# Mutating a nanobody against a BRO-N domain-containing protein

The target, from a BRO-N domain-containing protein of Gammaproteobacteria: VNVREVYLNGDPWFVAKDVCAALELTNSRTALQMLDDDEKGVNLTYTPGGNQNMRIISESGLYKLIARSRKATTPGTFAHRFSHWVFRNVIPG

The starting nanobody: EVQLVESGGGLVQAGGSLRLSCAASGFISDYNITYWYRQAPGKEREWVAAIIGRRYTDYADSVKGRFTISRDNSKNTVYLQMNSLKPEDTAVYYCNVLDYLSDGGLGDYWGQGTQVTVSS

Modelled complex:
Amino acid sequence: VNVREVYLNGDPWFVAKDVCAALELTNSRTALQMLDDDEKGVNLTYTPGGNQNMRIISESGLYKLIARSRKATTPGTFAHRFSHWVFRNVIPG
Amino acid sequence: EVQLVESGGGLVQAGGSLRLSCAASGFISDYNITYWYRQAPGKEREWVAAIIGRRYTDYADSVKGRFTISRDNSKNTVYLQMNSLKPEDTAVYYCNVLDYLSDGGLGDYWGQGTQVTVSS
């Protein structure tokens, strides 16, 4: 699973749709409601078809979604494998 | 093999403070999430707070602003500072550690709990 990143002021932010897909969250709007306002944003992305607003979440937002996800903390799921990779390889904590 | 022991519970008046400790014996990697849960009699266990890795914290709405989770890695211990306690905070408090193991597995450890009683 690819999770797109965007850097804002040198900090990594992640495309919310990609994170929710990786964590197998079917209702991304509900999932993002648990995050603080400063952990979410919109990034205008240039595409051949025009500008497209993409919802993004901060590094802390990513970790909070993982910590609150039952699938991410259940061995044998795709969400768990993604979370394990994030913890051990992408964001050392 | 890994054992968690909660301590610091007790009886306290409403408005008071307590600090709970969750001390781990055995090895827990840096790649862990430590949770506090609580359970009042006749109610389901509810999540209270989490400390994620070294620095990210998260709280249930009911305790945000009153409780603070922190970690002392030199003592292999996670703390829950509980301020402005209310009778509805009365419960057995449990710590839980999820440890993302190097082999791809997940350690899942629980303590036995510590009683917190807040009197009016």

Residues are numbered sequentially along each chain, without an antibody numbering scheme. Every structure and outcome here is computed by a predictive model, and none is measured.

The site is largely helical. The nanobody's CDR1 lies against target Ala67, Phe87 and Arg88. CDR2 covers the target helix bearing Glu59, Tyr63 and Lys64 and reaches Arg68, which also meets the binder's framework residue Trp47. CDR3 runs past target Ala72, Thr73 and Pro75 and along the stretch from His80 to Arg88.

Each trial mutates the working design, the best nanobody so far, and is compared with it.

## Trial 1: Tyr35→Phe and Gly104→Val

Together, Tyr35→Phe and Gly104→Val come out far behind in the prediction, and the variant cannot be placed reliably. In the working design, Tyr35 hydrogen-bonds to the backbone of target Ala67, and the backbone of Gly104 bonds to target His80. Phenylalanine lacks the hydroxyl for the first bond, while valine may restrict the loop shape behind the second. Either could be responsible.

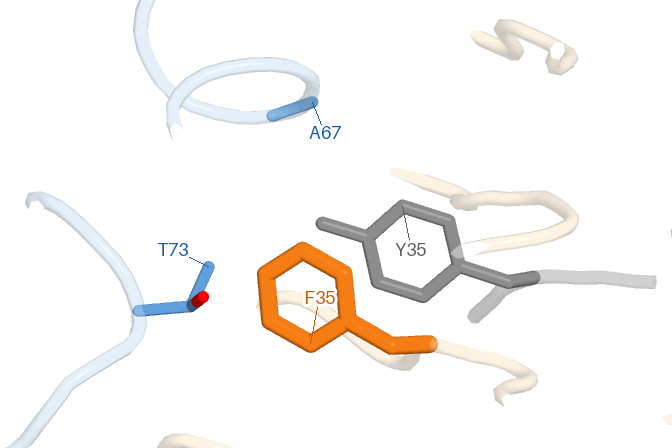
Tyr35→Phe beside target Ala67 and Thr73, with the old side chain in gray, the new one in orange and target residues in blue. Dashes in these pictures mark polar contacts in a single prediction; the text counts only contacts that most of the models share.

## Trial 2: Tyr31→Met

Tyr31→Met falls far behind in the prediction, leaving the binding arrangement uncertain. The tyrosine rests against target Phe87 and Arg88. Methionine is hydrophobic but flexible, and may fit poorly where a flat ring lay, although there are no dependable new contacts to confirm this.

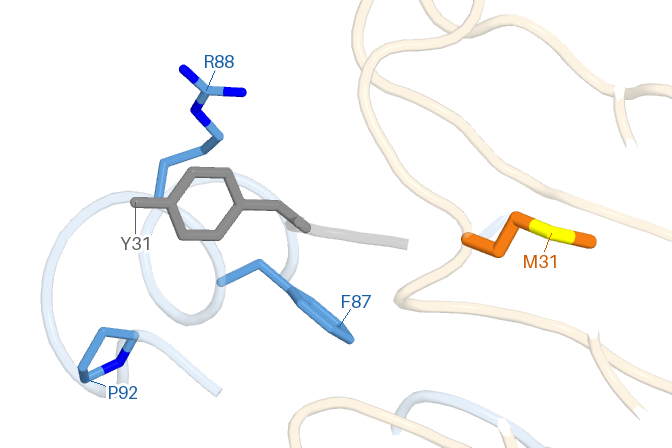
Tyr31→Met laid onto the earlier design's pose, with target Phe87, Arg88 and Pro92.

## Trial 3: Tyr31→Asp and Gly105→Tyr

The prediction puts Tyr31→Asp with Gly105→Tyr behind. Asp31 keeps contact with target Phe87 and forms a salt bridge with target Arg88, while Tyr105 only grazes target His84, as the glycine did. A new charge pair does not guarantee a gain: it may fail to repay the cost of stripping water from both charges, or the mutation at 105 may be the burden.

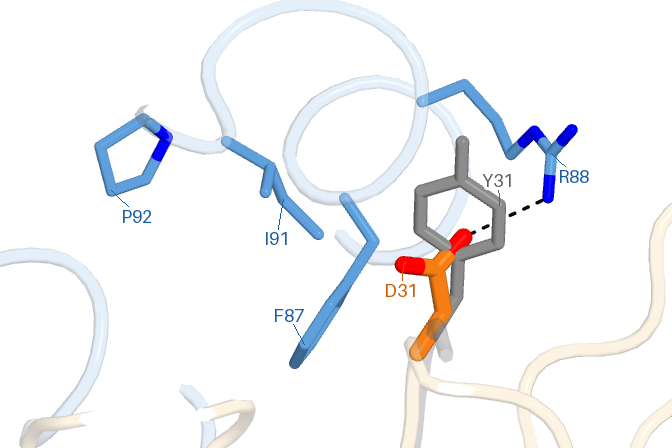
Tyr31→Asp with target Phe87, Arg88, Ile91 and Pro92.

## Trial 4: Tyr31→Leu and Leu106→Tyr

Tyr31→Leu plus Leu106→Tyr trails by a wide margin in the prediction and yields no trustworthy complex. One mutation removes the ring beside target Phe87 and Arg88. The other adds a ring where Leu106 sits against target Thr73, Pro75 and His80. Crowding there is plausible, but the two effects cannot be separated.

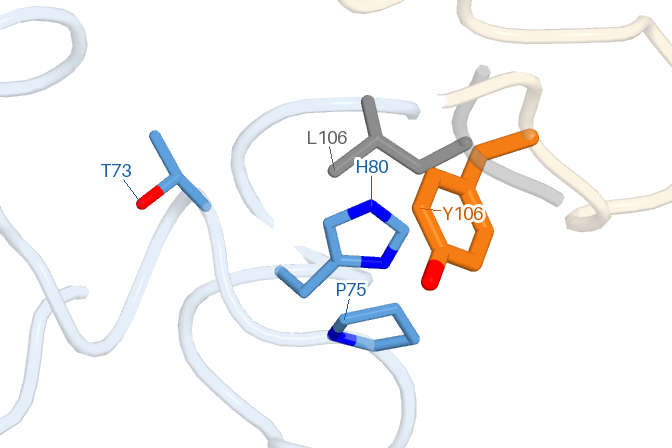
Leu106→Tyr with target Thr73, Pro75 and His80.

## Trial 5: Ile52→Lys

On its own, Ile52→Lys comes out far behind, with no settled placement in the prediction. This CDR2 isoleucine nestles among target Tyr63, Lys64, Ala67 and Phe87. Lysine would bring a positive charge into mostly nonpolar surroundings, next to another lysine, which probably explains the large loss.

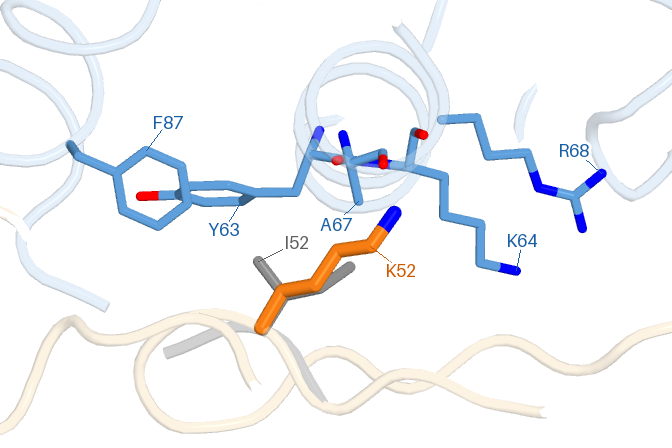
Ile52→Lys laid onto the earlier design's pose, with target Tyr63, Lys64, Ala67, Arg68 and Phe87.

## Trial 6: Ile33→Val

Ile33→Val comes out behind in the prediction. Isoleucine spans target Ala67 and Phe87, whereas valine, one carbon smaller, reaches only Phe87. Elsewhere, binder Tyr31 loses target Phe87, binder Tyr100 loses its bond to target Ala72, and binder Leu106 leaves target Pro75. A small gap in CDR1 seems to unsettle CDR3 as well.

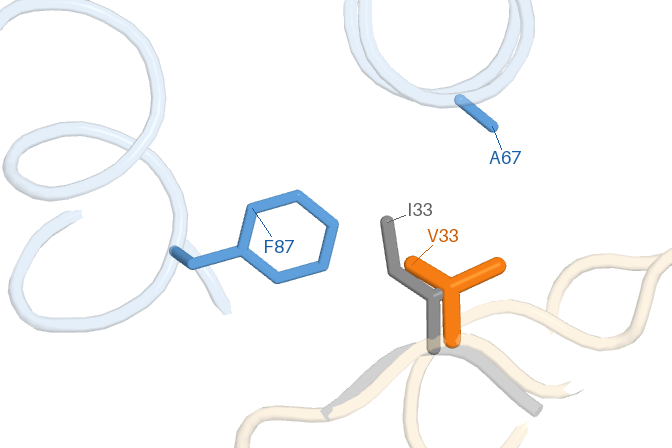
Ile33→Val with target Ala67 and Phe87.

## Trial 7: Tyr100→Trp

With Tyr100→Trp, the nanobody falls behind in the prediction. Tryptophan retains the contacts with target His80, Ser83, His84 and Phe87, and the backbone bond to target Arg88. However, the hydrogen bond to the backbone of target Ala72 disappears, and binder Leu106 loses touch with target His80. The larger ring apparently cannot make up for the tyrosine hydroxyl.

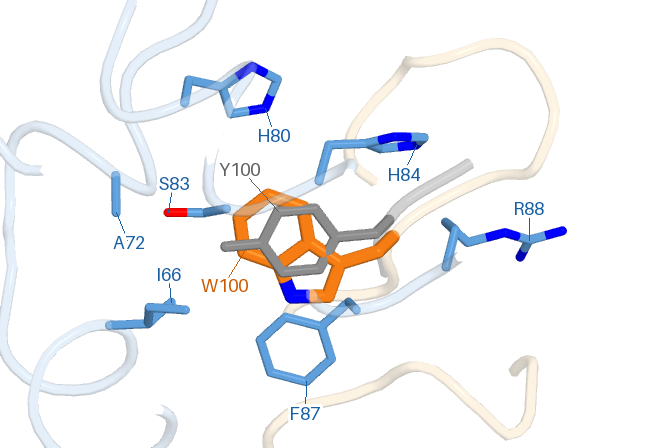
Tyr100→Trp with target Ala72, His80, Ser83, His84, Phe87 and their neighbors.

## Trial 8: Tyr35→Asp

The prediction places Tyr35→Asp behind. Tyrosine both touches target Ala67 and bonds to its backbone, while aspartate makes no lasting target contact. Binder Leu106 also loses target Pro75. Polarity alone seems insufficient: aspartate is much shorter and normally cannot donate a hydrogen bond as a hydroxyl can.

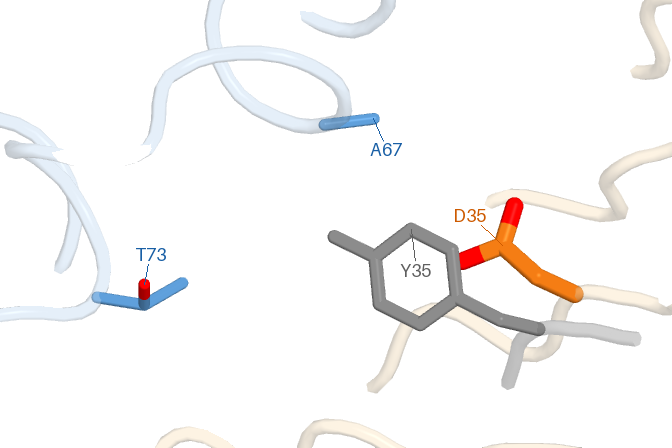
Tyr35→Asp with target Ala67 and Thr73.

## Trial 9: Tyr31→Ile and Asp58→Glu

Combining Tyr31→Ile with Asp58→Glu leaves the variant far behind in the prediction, its position on the target unresolved. Asp58 in CDR2 lies against target Lys64 and forms a salt bridge with target Arg68. Glutamate keeps the charge, but its extra length could misalign that pair. A branched isoleucine beside target Phe87 and Arg88 could equally be at fault.

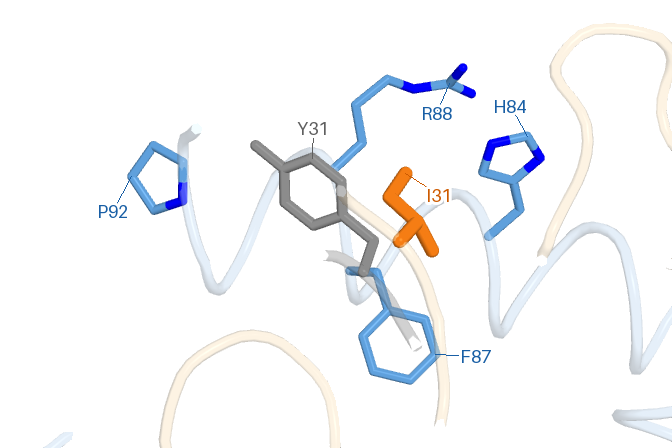
Tyr31→Ile with target His84, Phe87, Arg88 and Pro92.

## Trial 10: Gly53→Leu and Leu98→Ile

Gly53→Leu and Leu98→Ile come out ahead in the prediction, and both enter the working design. Gly53 had no persistent target contact, but leucine reaches target Tyr63 and Phe87. In CDR3, Ile98 touches target Thr73 just as leucine did. Covering two aromatic rings with a nonpolar side chain is a plausible source of the gain, though neither mutation is tested alone.

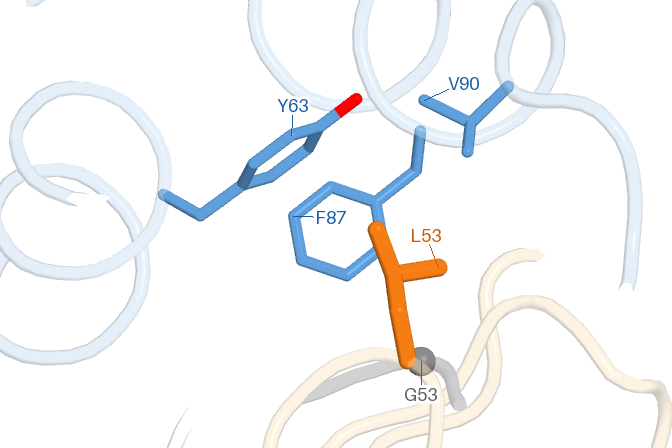
Gly53→Leu with target Tyr63, Phe87 and Val90.

## Trial 11: Tyr59→Arg and Gly105→Gln

Tyr59→Arg with Gly105→Gln comes out about level in the prediction, so neither is kept. Binder position 59 bonds to target Arg68 through its backbone, and that bond survives although two positive charges now lie close together. Gln105 still only skims target His84. Backbone contacts can often outlast a change of side chain.

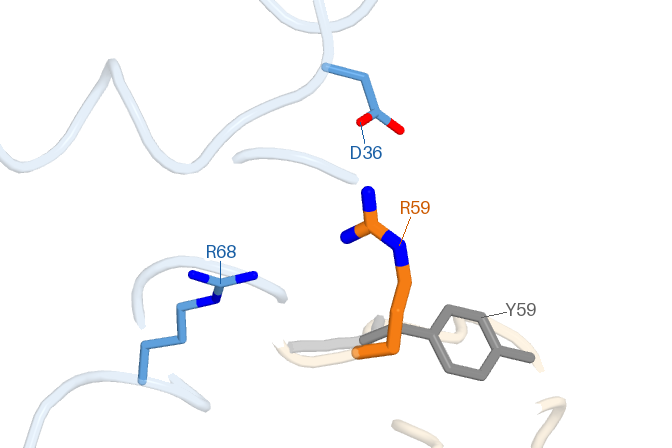
Tyr59→Arg with target Asp36 and Arg68.

## Trial 12: Leu53→Ile

Leu53→Ile moves ahead in the prediction and is carried forward. Both isomers lie against target Tyr63 and Phe87, so the contacts do not explain the gain. Isoleucine branches closer to the backbone, which may fit the rings more snugly or steady CDR2.

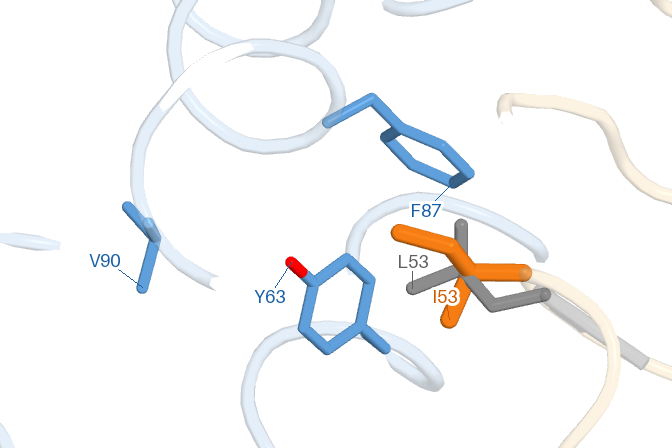
Leu53→Ile with target Tyr63, Phe87 and Val90.

## Trial 13: Tyr31→Glu and Tyr59→Gln

The pair Tyr31→Glu and Tyr59→Gln lands behind in the prediction. Glu31 leaves target Phe87 and Arg88 for Ile91, while binder position 59 is only marginally in contact with target Arg68 before and after. Binder Tyr100 gains contact with target Ile66 and Ala72, and binder Leu101 with target Phe87, but they lose their backbone bonds to target Arg88 and His84, respectively. Binder Ile52 also loses target Phe87. The shifted interface seems to give up more than it gains.

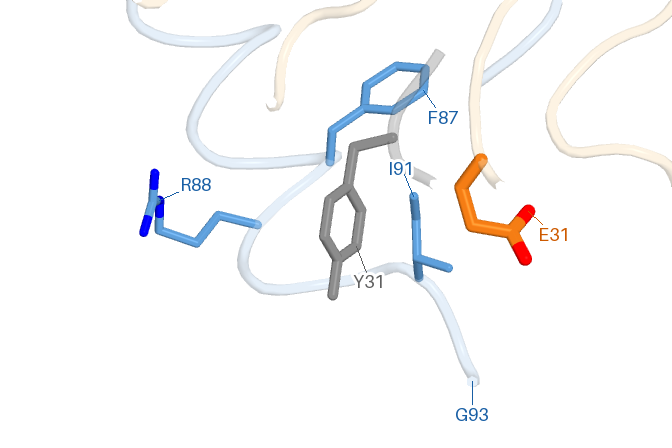
Tyr31→Glu with target Phe87, Arg88, Ile91 and Gly93.

## Trial 14: Tyr31→Ile and Ile52→Val

Tyr31→Ile and Ile52→Val end up far behind in the prediction. Ile31 still meets target Phe87 and Arg88. Val52 holds target Tyr63 and Phe87 but no longer reaches Lys64 or Ala67. This suggests an underfilled space at 52, although Ile31, also present in the large loss of trial 9, may contribute.

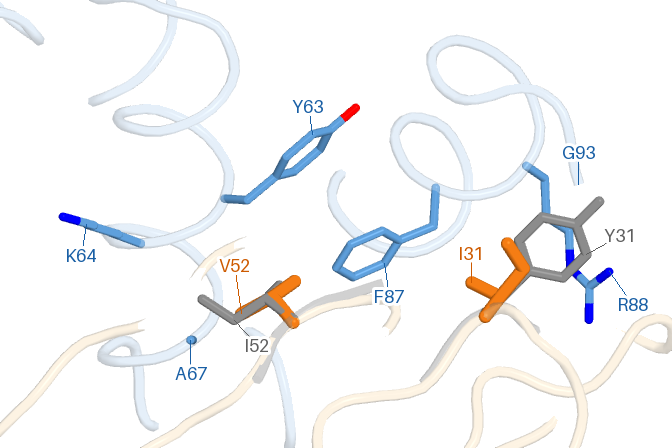
Ile52→Val and Tyr31→Ile with target Tyr63, Lys64, Ala67, Phe87, Arg88 and Gly93.

## Trial 15: Ile53→Met and Gly105→Arg

In the prediction, Ile53→Met with Gly105→Arg comes out behind. Met53 keeps target Tyr63 and Phe87 as partners, and position 105 stays at the fringe of target His84, so the contacts offer no clear cause. Methionine's flexibility may be a cost, as may arginine's bulk and charge.

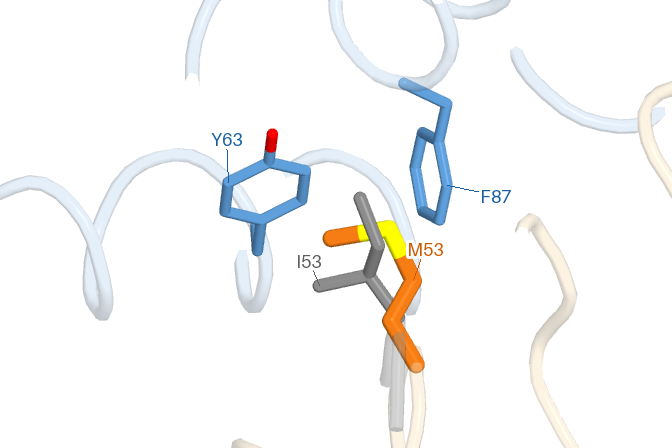
Ile53→Met with target Tyr63 and Phe87.

## Trial 16: Tyr31→Ala and Leu106→Thr

Tyr31→Ala together with Leu106→Thr comes out ahead in the prediction, and the working design takes both. Despite its size, Ala31 still touches target Phe87 and Arg88. Thr106 trades leucine's contacts with target Thr73 and Pro75 for a hydrogen bond to target His80. Binder Ser29 now bonds to target Arg88 and the backbone of binder Gly105 to target His84, while binder Tyr100 loses contact with target His80.

Smaller side chains may let both loops settle where these polar bonds can form. The credit belongs to the pair, but position 31 evidently does not always need a ring.

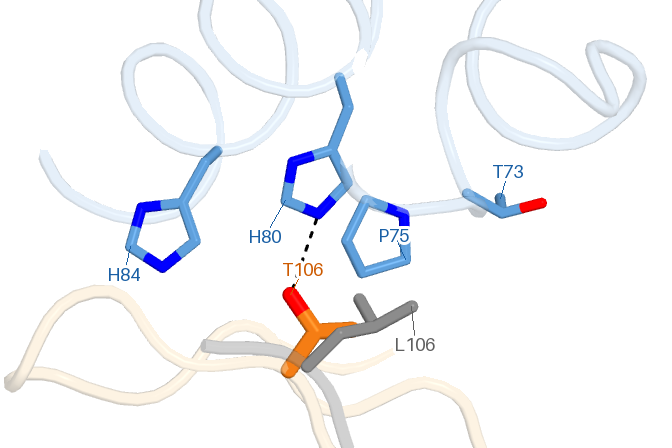
Leu106→Thr with target Thr73, Pro75, His80 and His84.

## Trial 17: Ala31→Trp and Tyr100→Ser

Ala31→Trp and Tyr100→Ser drop far behind in the prediction, and no credible complex emerges. Serine removes the ring that lies along target Ser83, His84 and Phe87, and is probably too short to bond to target Ala72. Tryptophan meanwhile puts considerable bulk beside target Phe87 and Arg88. Either change could disrupt the fit.

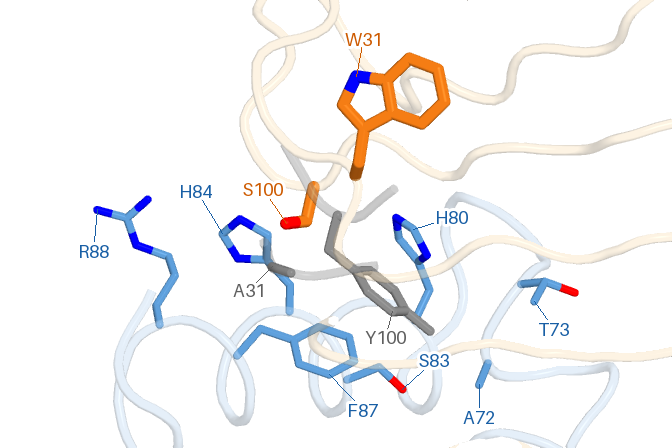
Tyr100→Ser and Ala31→Trp with target Ala72, His84, Phe87, Arg88 and their neighbors.

## Trial 18: Ile98→Thr and Gly105→Arg

The prediction has Ile98→Thr with Gly105→Arg roughly even with the working design, which stays unchanged. Threonine, branched like isoleucine, keeps the contact with target Thr73, and Arg105 preserves the backbone bond to target His84. Both positions appear tolerant here, unless their effects cancel.

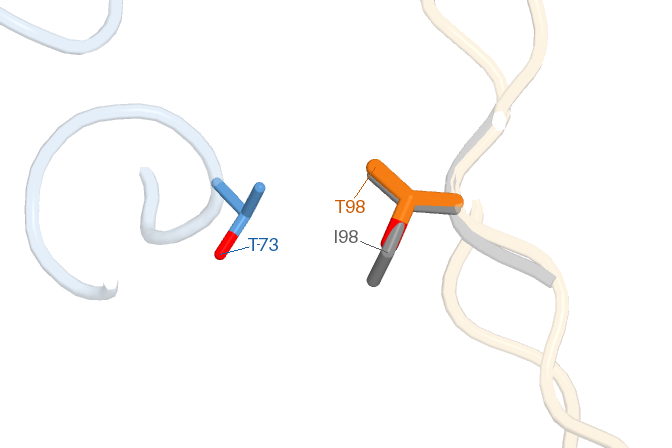
Ile98→Thr with target Thr73.

## Trial 19: Asn32→Tyr

Asn32→Tyr comes out behind in the prediction. Both side chains only brush target Phe87, so the contacts leave the loss unexplained. One possibility is that asparagine helps shape CDR1, positioning the binder's neighboring Ala31 and Ile33.

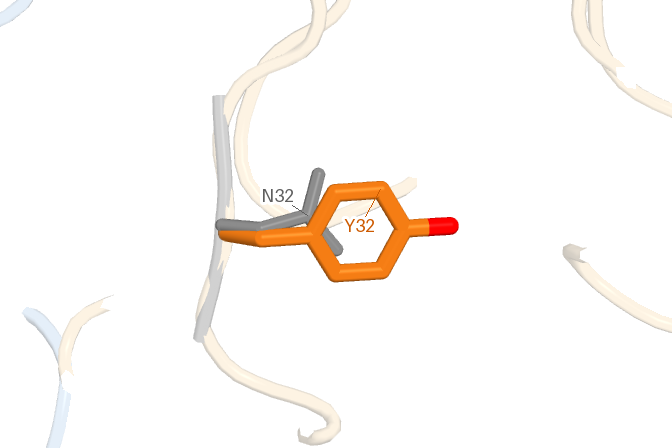
Asn32→Tyr, with no target residue close enough to be drawn.

## The final design

The best design overall is that of trial 16: EVQLVESGGGLVQAGGSLRLSCAASGFISDANITYWYRQAPGKEREWVAAIIIRRYTDYADSVKGRFTISRDNSKNTVYLQMNSLKPEDTAVYYCNVIDYLSDGGTGDYWGQGTQVTVSS

It differs from the start by Tyr31→Ala, Gly53→Ile, Leu98→Ile and Leu106→Thr, and comes out far ahead of it in the prediction, with a confidently modelled interface. In this complex, binder Ile53, Arg55 and Tyr56 also touch target Pro92, and Arg55 bonds to the backbone of target Gly93.

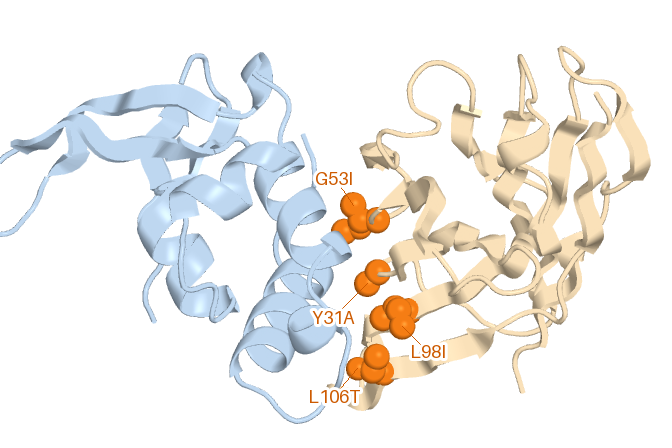
The whole final complex, with the target in pale blue, the binder in pale orange and side chains that differ from the start as orange spheres.

## What this target wants from a binder

The predictions favor close nonpolar coverage of target Tyr63, Ala67 and Phe87, supplied by isoleucines at binder positions 33, 52 and 53. They also favor tyrosines at binder positions 35 and 100, probably because each combines a ring with a hydroxyl that reaches the target backbone, at Ala67 and Ala72 respectively.

Around this core, the favored design pairs alanine at binder position 31 with threonine at 106, accompanied by hydrogen bonds to target His80, His84 and Arg88. It retains the bond from binder Tyr56 to target Glu59 and the salt bridge from binder Asp58 to target Arg68, though neither is tested in isolation. Binder positions 59, 98 and 105 appear more forgiving, on the evidence of paired mutations.

The predictions argue against lysine at binder position 52, valine at 33, aspartate at 35, tryptophan at 100, tyrosine at 32 and methionine at 31. Valine at 52 is suspect too, as are acidic or other large hydrophobic replacements at 31, though these appear only in pairs. Throughout, the predictions favor a precise fit over added bulk or charge.